Student: The target is an ArsR family transcriptional regulator from Halobacteria: MGQSDRLNAITQLLGDECVQTILKETTQEPMSAAELNEACAASRATVYRRLDELTDRGLLVEQTKPDPDGHHHTVYAASLDRVTIDFVDGEFEVTVTTQQRAADRFTNFIEGLYDE

The starting binder is a nanobody, numbered sequentially like the target: QVQLVESGGGLVQAGDSLRLSCAASGRTFGLLTMAWFRQAPGKEREFVAAINLHEGSTYYADSVRGRFTISKDNAKNTVNLRMNSLKSEDTAIYYCAASNVLRTSGRLYLSDVNYWGQGTQVTVSS

In silico complex, binder last:
């Protein structure tokens, strides 16, 4: 897979409105697929596929959260920090950086709930 | 938060092959790239090879292209470096590196590295 293909894959993913909504919403707080489906105005199949694509690339962190009735459900939190696009010597280069602290904040929040 | 442990170094003869492994543990989520660097006595640490932890794409320094292969084993959370046709100039301490930076070129710079391993010695005798 060449550098051009990786550029296209990243830019096409980030250009998707559902992906943009997922990343924006999950930066504020962890959210379930159902909550994100309501936000995206897309089919459930589309939302789940986008969640898988983002998680598989390390741009979302997936965790399991207990709910009040004793069951568990999955929530997602954005780990994306920055995307930089450079054009130098006639070549595009995309640099993706994830936020280590964002994932730590989410983990600490969940642990705080259980320690009470 | 992330610990990297290299293994597989040793003394070999020119023309031999050797396989290095790097096991990652701890809070490894958010890591996008792993790589090998090396440092020969009296020289600066230099890039050897990198791998995208999600897509599996690889990048090599010109000096090792065609002789070395970087690969990952997701089940064991390890990255390997197979070194074929070793030369005396490959003699160095080899360091595993991990980064939350991914470049579409595939290359990793020293400033991108968040975590380093302790290093493993590779010595190639003539």
């Amino acid at each position: 897979m060449g550098q051009s293909d990786r550029l296209n894959a990243i830019t096409q993913l980030l250009g998707d409105e559902c992906v943009q909504t997922i990343l924006k919403e999950t930066t504020q707080e962890p959210m379930s697929a159902a909550e994100l489906n309501e936000a995206c105005a897309a089919s459930r199949a589309t939302v789940y596929r986008r969640l898988d694509e983002l998680t598989d690339r390390g741009l979302l962190v997936e965790q399991t959260k207990p709910d009040p009735d004793g069951h568990h459900h999955t929530v997602y939190a954005a780990s994306l920090d920055r995307v930089t696009i450079d054009f130098v010597d006639g070549e595009f280069e995309v640099t993706v950086t994830t936020q280590q602290r964002a994932a730590d904040r989410f983990t600490n929040f969940i642990e705080g709930l259980y320690d009470e | 938060q992330v610990q990297l442990v290299e293994s597989g170094g040793g003394l070999v003869q020119a023309g031999d092959s050797l396989r290095l492994s790097c096991a990652a543990s701890g809070r490894t989520f958010g890591l996008l790239t792993m790589a090998w660097f090396r440092q020969a006595p009296g020289k600066e640490r230099e890039f050897v090879a990198a791998i995208n932890l999600h897509e599996g794409s690889t990048y090599y320094a010109d000096s090792v292209r065609g002789r070395f292969t970087i690969s990952k084993d997701n089940a064991k959370n390890t990255v390997n470096l197979r070194m074929n046709s070793l030369k005396s100039e490959d003699t160095a301490i080899y360091y595993c590196a991990a980064s939350n930076v991914l470049r579409t070129s595939g290359r990793l710079y020293l400033s991108d590295v968040n975590y380093w391993g302790q290093g493993t010695q590779v010595t190639v005798s003539s």

Where do they meet?

Tutor: The binder's CDR3 pairs backbone to backbone with a target strand at V94, V96 and T98. CDR1 reaches target T98 and D104, and CDR2 lies against a helix end around target R57. All structures and outcomes here are computed, not measured.

Student: In the first step, would L32Q with S105Y loosen the binder's grip?

Tutor: Yes, the predicted grip loosens greatly. Binder L32 packs against target G58, V96 and T98, and binder S105 hydrogen-bonds to target E93. The variant has no reliable placement, so its contacts cannot tell us which replacement is responsible.

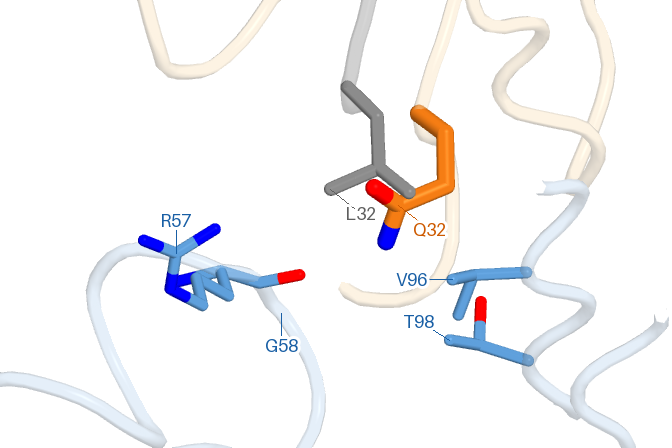
L32Q near target G58, V96 and T98, with the old side chain gray, the new one orange and target residues blue. Each close-up shows one of several predicted models, with close polar atoms joined by dashes; a bond that most other predictions lack is treated as absent in the text.

Student: Should we expect S105K to improve the binder?

Tutor: No, expect a decline. Lysine might seem suited to the acidic target E93, but it gives up serine's hydrogen bond and only grazes target Q3. Binder R103 also loses its salt bridge to E93.

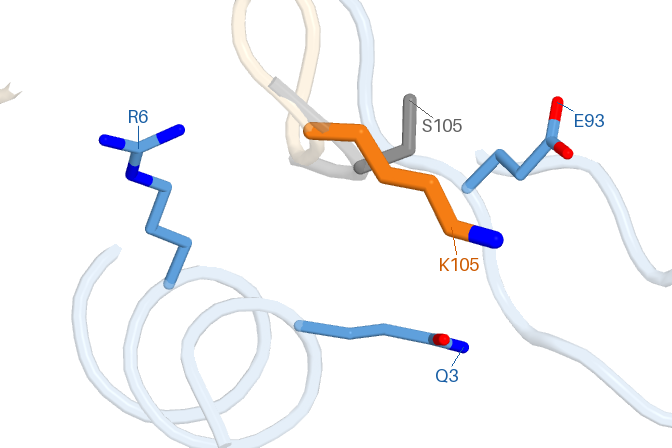
S105K with target Q3, R6 and E93.

Student: Is S105L predicted to be the better binder?

Tutor: No, it is predicted worse. Leucine rests against target E93, but its side chain cannot hydrogen-bond, and binder R103 again loses the salt bridge. Nonpolar contact seems a poor exchange for these polar ones.

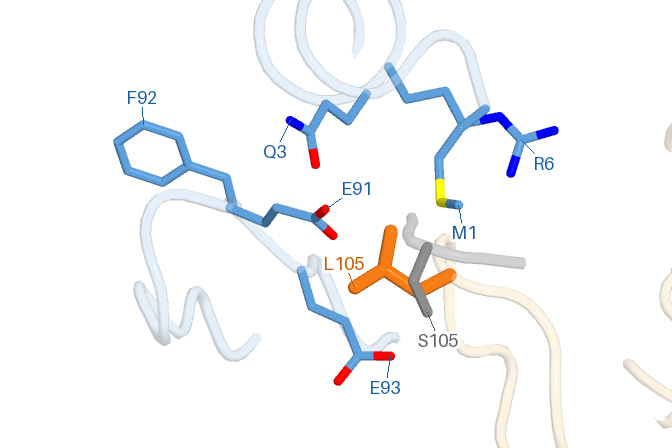
S105L with target Q3, F92 and E93.

Student: How would you characterise binding with S105Y alone?

Tutor: Impaired, in the prediction. Tyrosine trades target E93 for packing and a hydrogen bond at target Q3. Binder R103 loses its salt bridge, and binder T104 its packing on target R6. The decline is smaller than in the first step, suggesting that L32Q adds harm there.

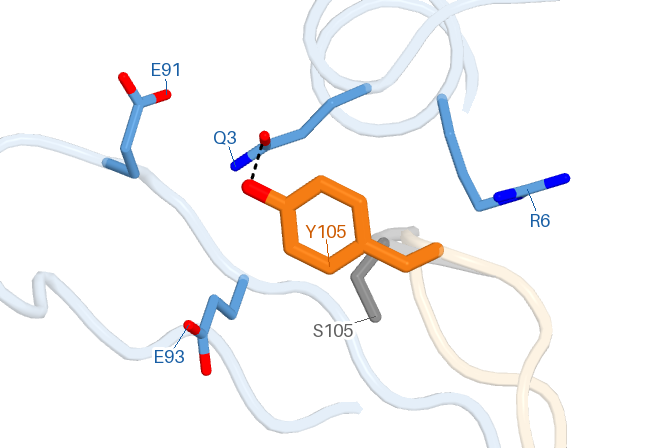
S105Y with target Q3, R6 and E93.

Student: Is binding lost with H54W and S105R?

Tutor: Yes, predicted binding declines. Binder H54 lies against target D56, R57 and G58, whereas tryptophan reaches I10, L59 and V96 and hydrogen-bonds to the R57 backbone. The new arginine only brushes target E93. Binder E55 and R103 both lose their salt bridges, which may outweigh the added contacts, though neither replacement can be blamed alone.

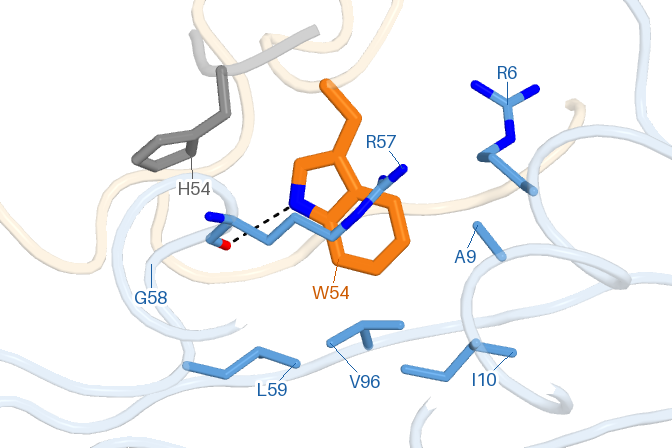
H54W with target I10, R57, L59 and V96.

Student: I need a binder at least as good as the running best. Does L32F with H54D clear that bar?

Tutor: No, it is predicted to fall far short, with no dependable binding arrangement. Phenylalanine may crowd leucine's spot by target V96, and aspartate may be repelled by target D56. The starting design remains the running best.

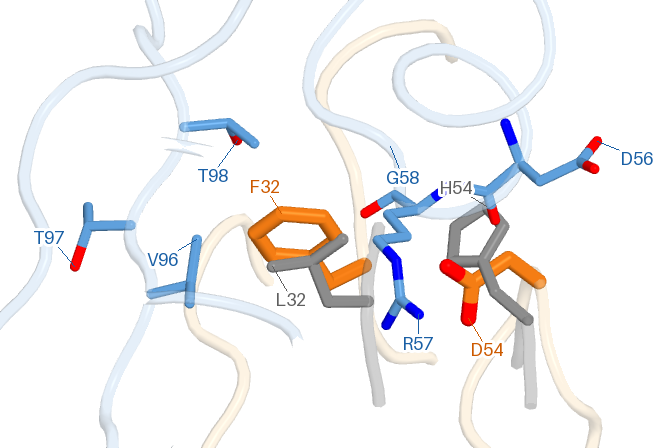
L32F and H54D with target D56, R57, G58, V96 and T98.

Student: Would G30Y with S57V lose grip on the target?

Tutor: No, the predicted grip tightens. Binder Y30 keeps glycine's backbone hydrogen bond to target T98 and lays its ring against the target loop at Q99 and Q100. Binder V57 packs against target M1 and R6, where serine only skims R6. Binder F29 leaves target A103, but the added packing plausibly compensates. Both replacements enter the running best, sharing the credit.

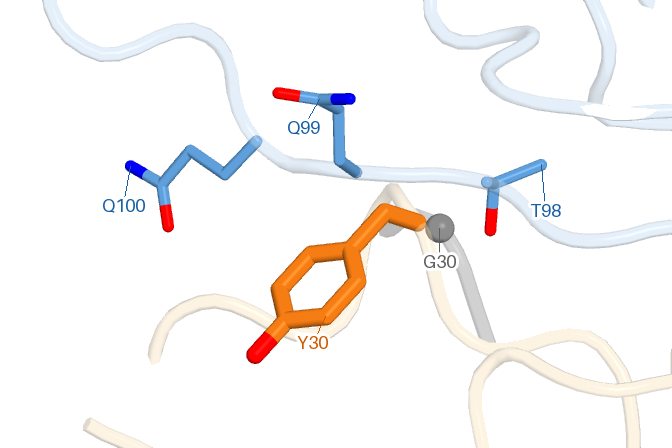
G30Y with target T98, Q99 and Q100.

Student: If we introduce T104L, should we expect improvement?

Tutor: No, expect no meaningful change. Leucine keeps the packing on target R6 and V94 and the backbone pairing with V94. Threonine's side-chain hydrogen bond to V94 goes, while the binder backbone gains bonds to target E93, perhaps an even trade. T104 stays.

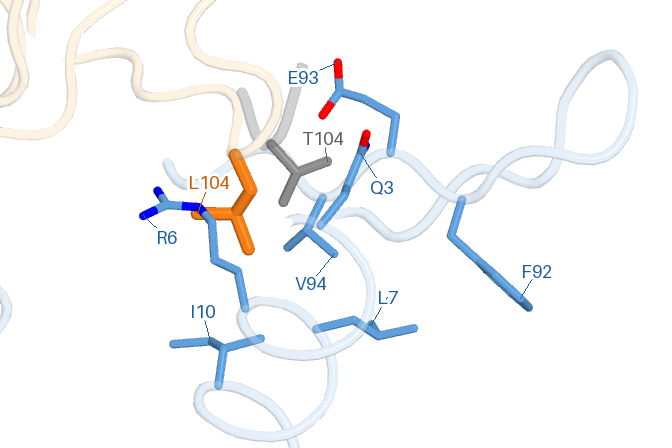
T104L with target R6, E93 and V94.

Student: Is L102W predicted to be the better binder?

Tutor: Yes, predicted better, and it joins the running best. Both residues pair through their backbone with target V96, so the contacts do not explain the gain. The larger ring may cover more of the nearby surface.

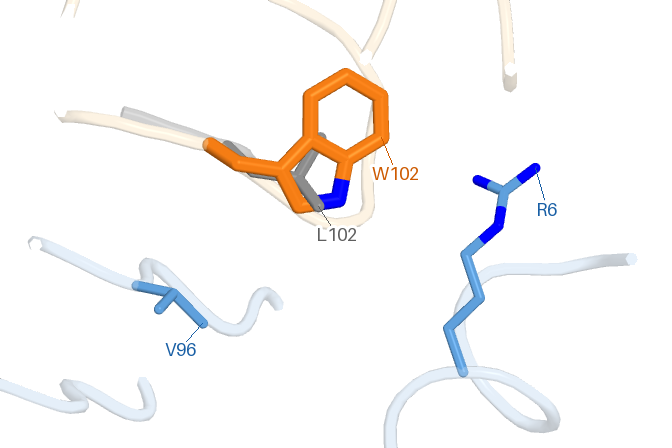
L102W with target R6 and V96.

Student: What is the binding outcome of F29G?

Tutor: Predicted binding is about unchanged. Binder F29 now rests on target V61, which glycine hardly reaches, so that contact appears to contribute little. F29 is retained.

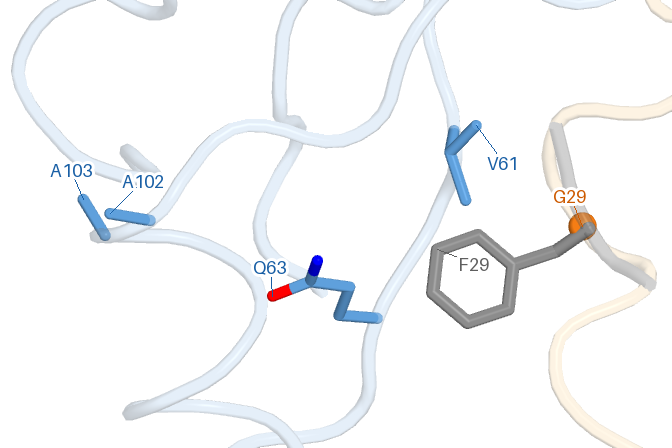
F29G with target V61 and A103.

Student: Is binding lost with E55D and S105D?

Tutor: Yes, modelled binding declines. Shortening binder E55 switches its salt bridge from target R57 to R6. Binder D105 puts a negative charge beside target E93, replacing serine's hydrogen bond, and binder R103 stops packing there. Repulsion is a plausible cause, but the switched bridge could also matter.

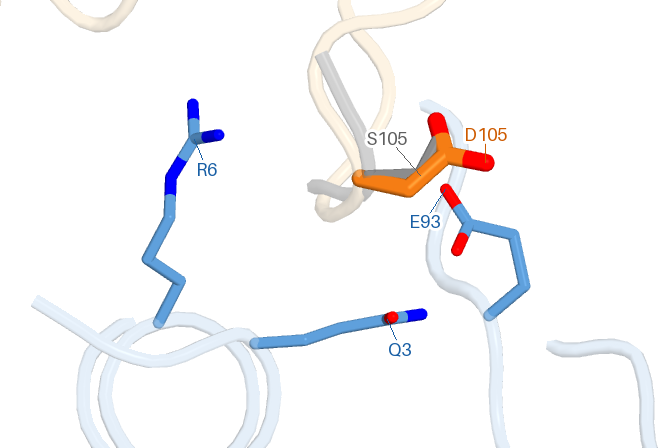
S105D with target Q3, R6 and E93.

Student: Does N100R with R103I at least match the running best?

Tutor: No, it is predicted to fall far short, and cannot be placed with confidence. Binder N100 holds target T98 through backbone and side-chain hydrogen bonds, while binder R103 lies over target E93 and T95 and hydrogen-bonds to T95. Disturbing either could unsettle the strand pairing.

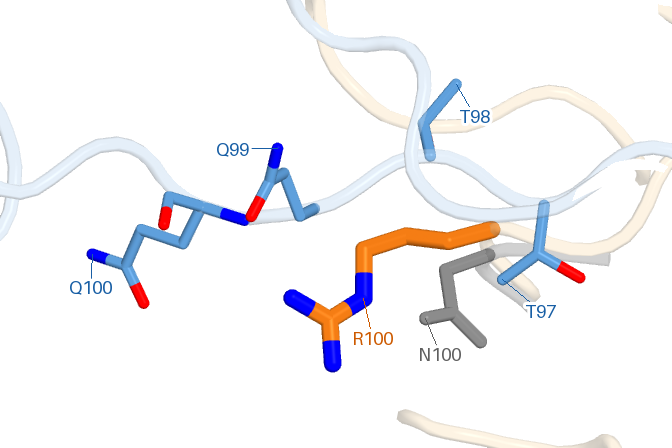
N100R with target T97, T98, Q99 and Q100.

Student: Would F29W with Y30L loosen the grip?

Tutor: Yes, the predicted grip loosens. Binder W29 keeps target V61 and adds F106. Binder L30 preserves the backbone bond to target T98 and contact with Q100, but exchanges Q99 for A103. Tyrosine may suit this polar loop better, or tryptophan may fit awkwardly; this step cannot separate the two.

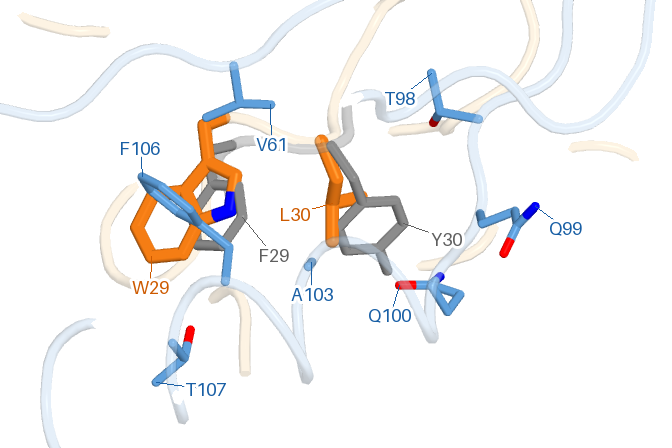
F29W and Y30L with target V61, Q99, Q100, A103 and F106.

Student: Should we expect improvement from H54F with T104I?

Tutor: Yes, improvement is expected, and both enter the running best. Binder F54 covers target D56 as well as R57 and G58, which histidine touches at this stage. Binder I104 gives up threonine's side-chain hydrogen bond but keeps the pairing with target V94, extends its packing to Q3, L7 and E93, and adds a backbone bond to E93. Isoleucine's branching suits a strand, which might explain its fit, but the gain belongs to the pair.

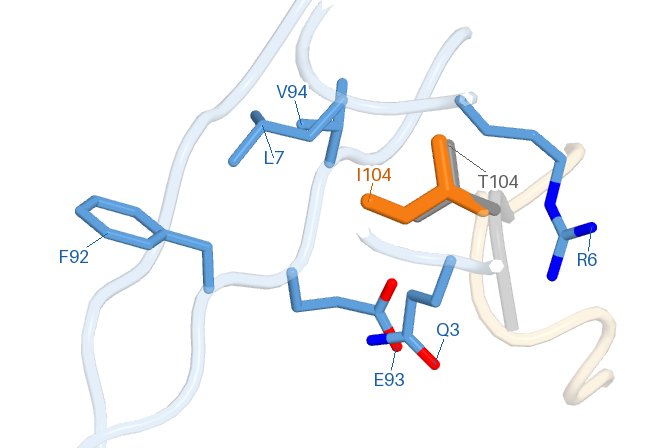
T104I with target Q3, R6, L7, E93 and V94.

Student: Is F54Y predicted to be the better binder?

Tutor: No, predicted comparable. Either ring lies against target D56, R57 and G58, and the added hydroxyl finds no hydrogen-bond partner on the target. F54 stays.

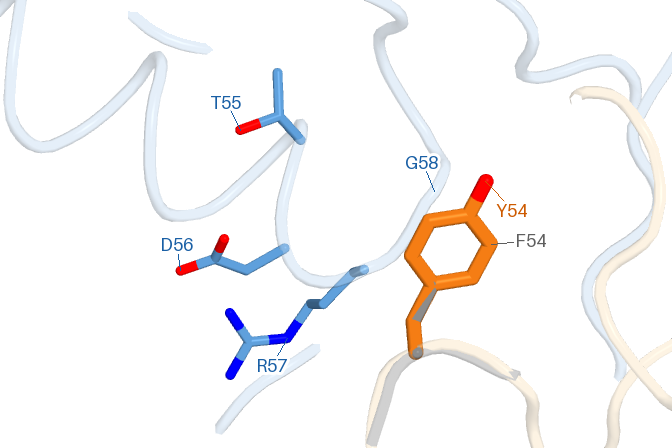
F54Y with target D56, R57 and G58.

Student: How does binding fare with R103L?

Tutor: It is severely impaired in the prediction, with no trustworthy pose. Leucine cannot supply arginine's hydrogen bond to target T95 or its positive charge near E93. This single replacement suggests that losing R103 could also account for the decline with N100R and R103I.

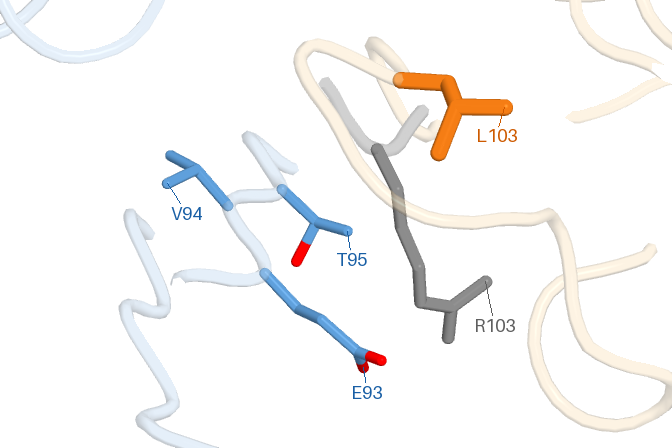
R103L with target E93, V94 and T95.

Student: Which design is best overall?

Tutor: The one carrying G30Y, H54F, S57V, L102W and T104I, with a confidently modelled interface and a far better predicted outcome than the start: QVQLVESGGGLVQAGDSLRLSCAASGRTFYLLTMAWFRQAPGKEREFVAAINLFEGVTYYADSVRGRFTISKDNAKNTVNLRMNSLKSEDTAIYYCAASNVWRISGRLYLSDVNYWGQGTQVTVSS

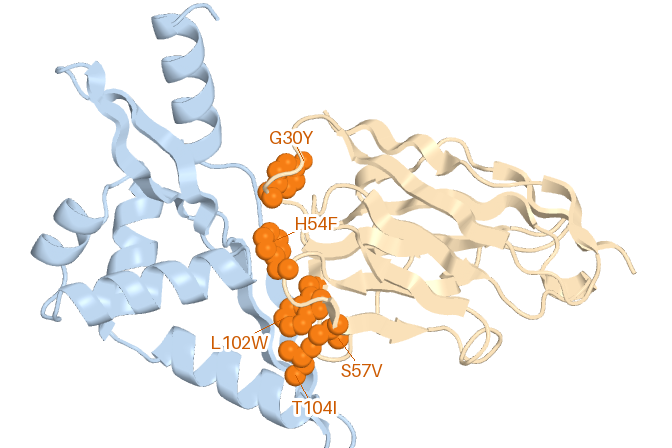
The final complex, with the target pale blue, the binder pale orange and side chains that differ from the start as orange spheres.

Student: What does this target want from a binder?

Tutor: The predictions favor CDR3 pairing with the target strand from V94 to T98 through binder positions 100, 102 and 104. They favor tryptophan at 102, and arginine at 103 and a small serine at 105 facing target E93. Isoleucine at 104, against target R6, L7 and V94, does well together with phenylalanine at 54 over target D56 to G58, where tyrosine serves equally.

Tyrosine at binder 30 and valine at 57 are favored as a pair, covering the target's Q99 and Q100 loop and R6. Binder L32 and N100 are prudent to keep, although they are only changed alongside other residues, while position 29 can spare its ring. The main things to avoid are a nonpolar replacement for binder R103 and larger or charged side chains at 105, which tend to disrupt the contacts around target E93.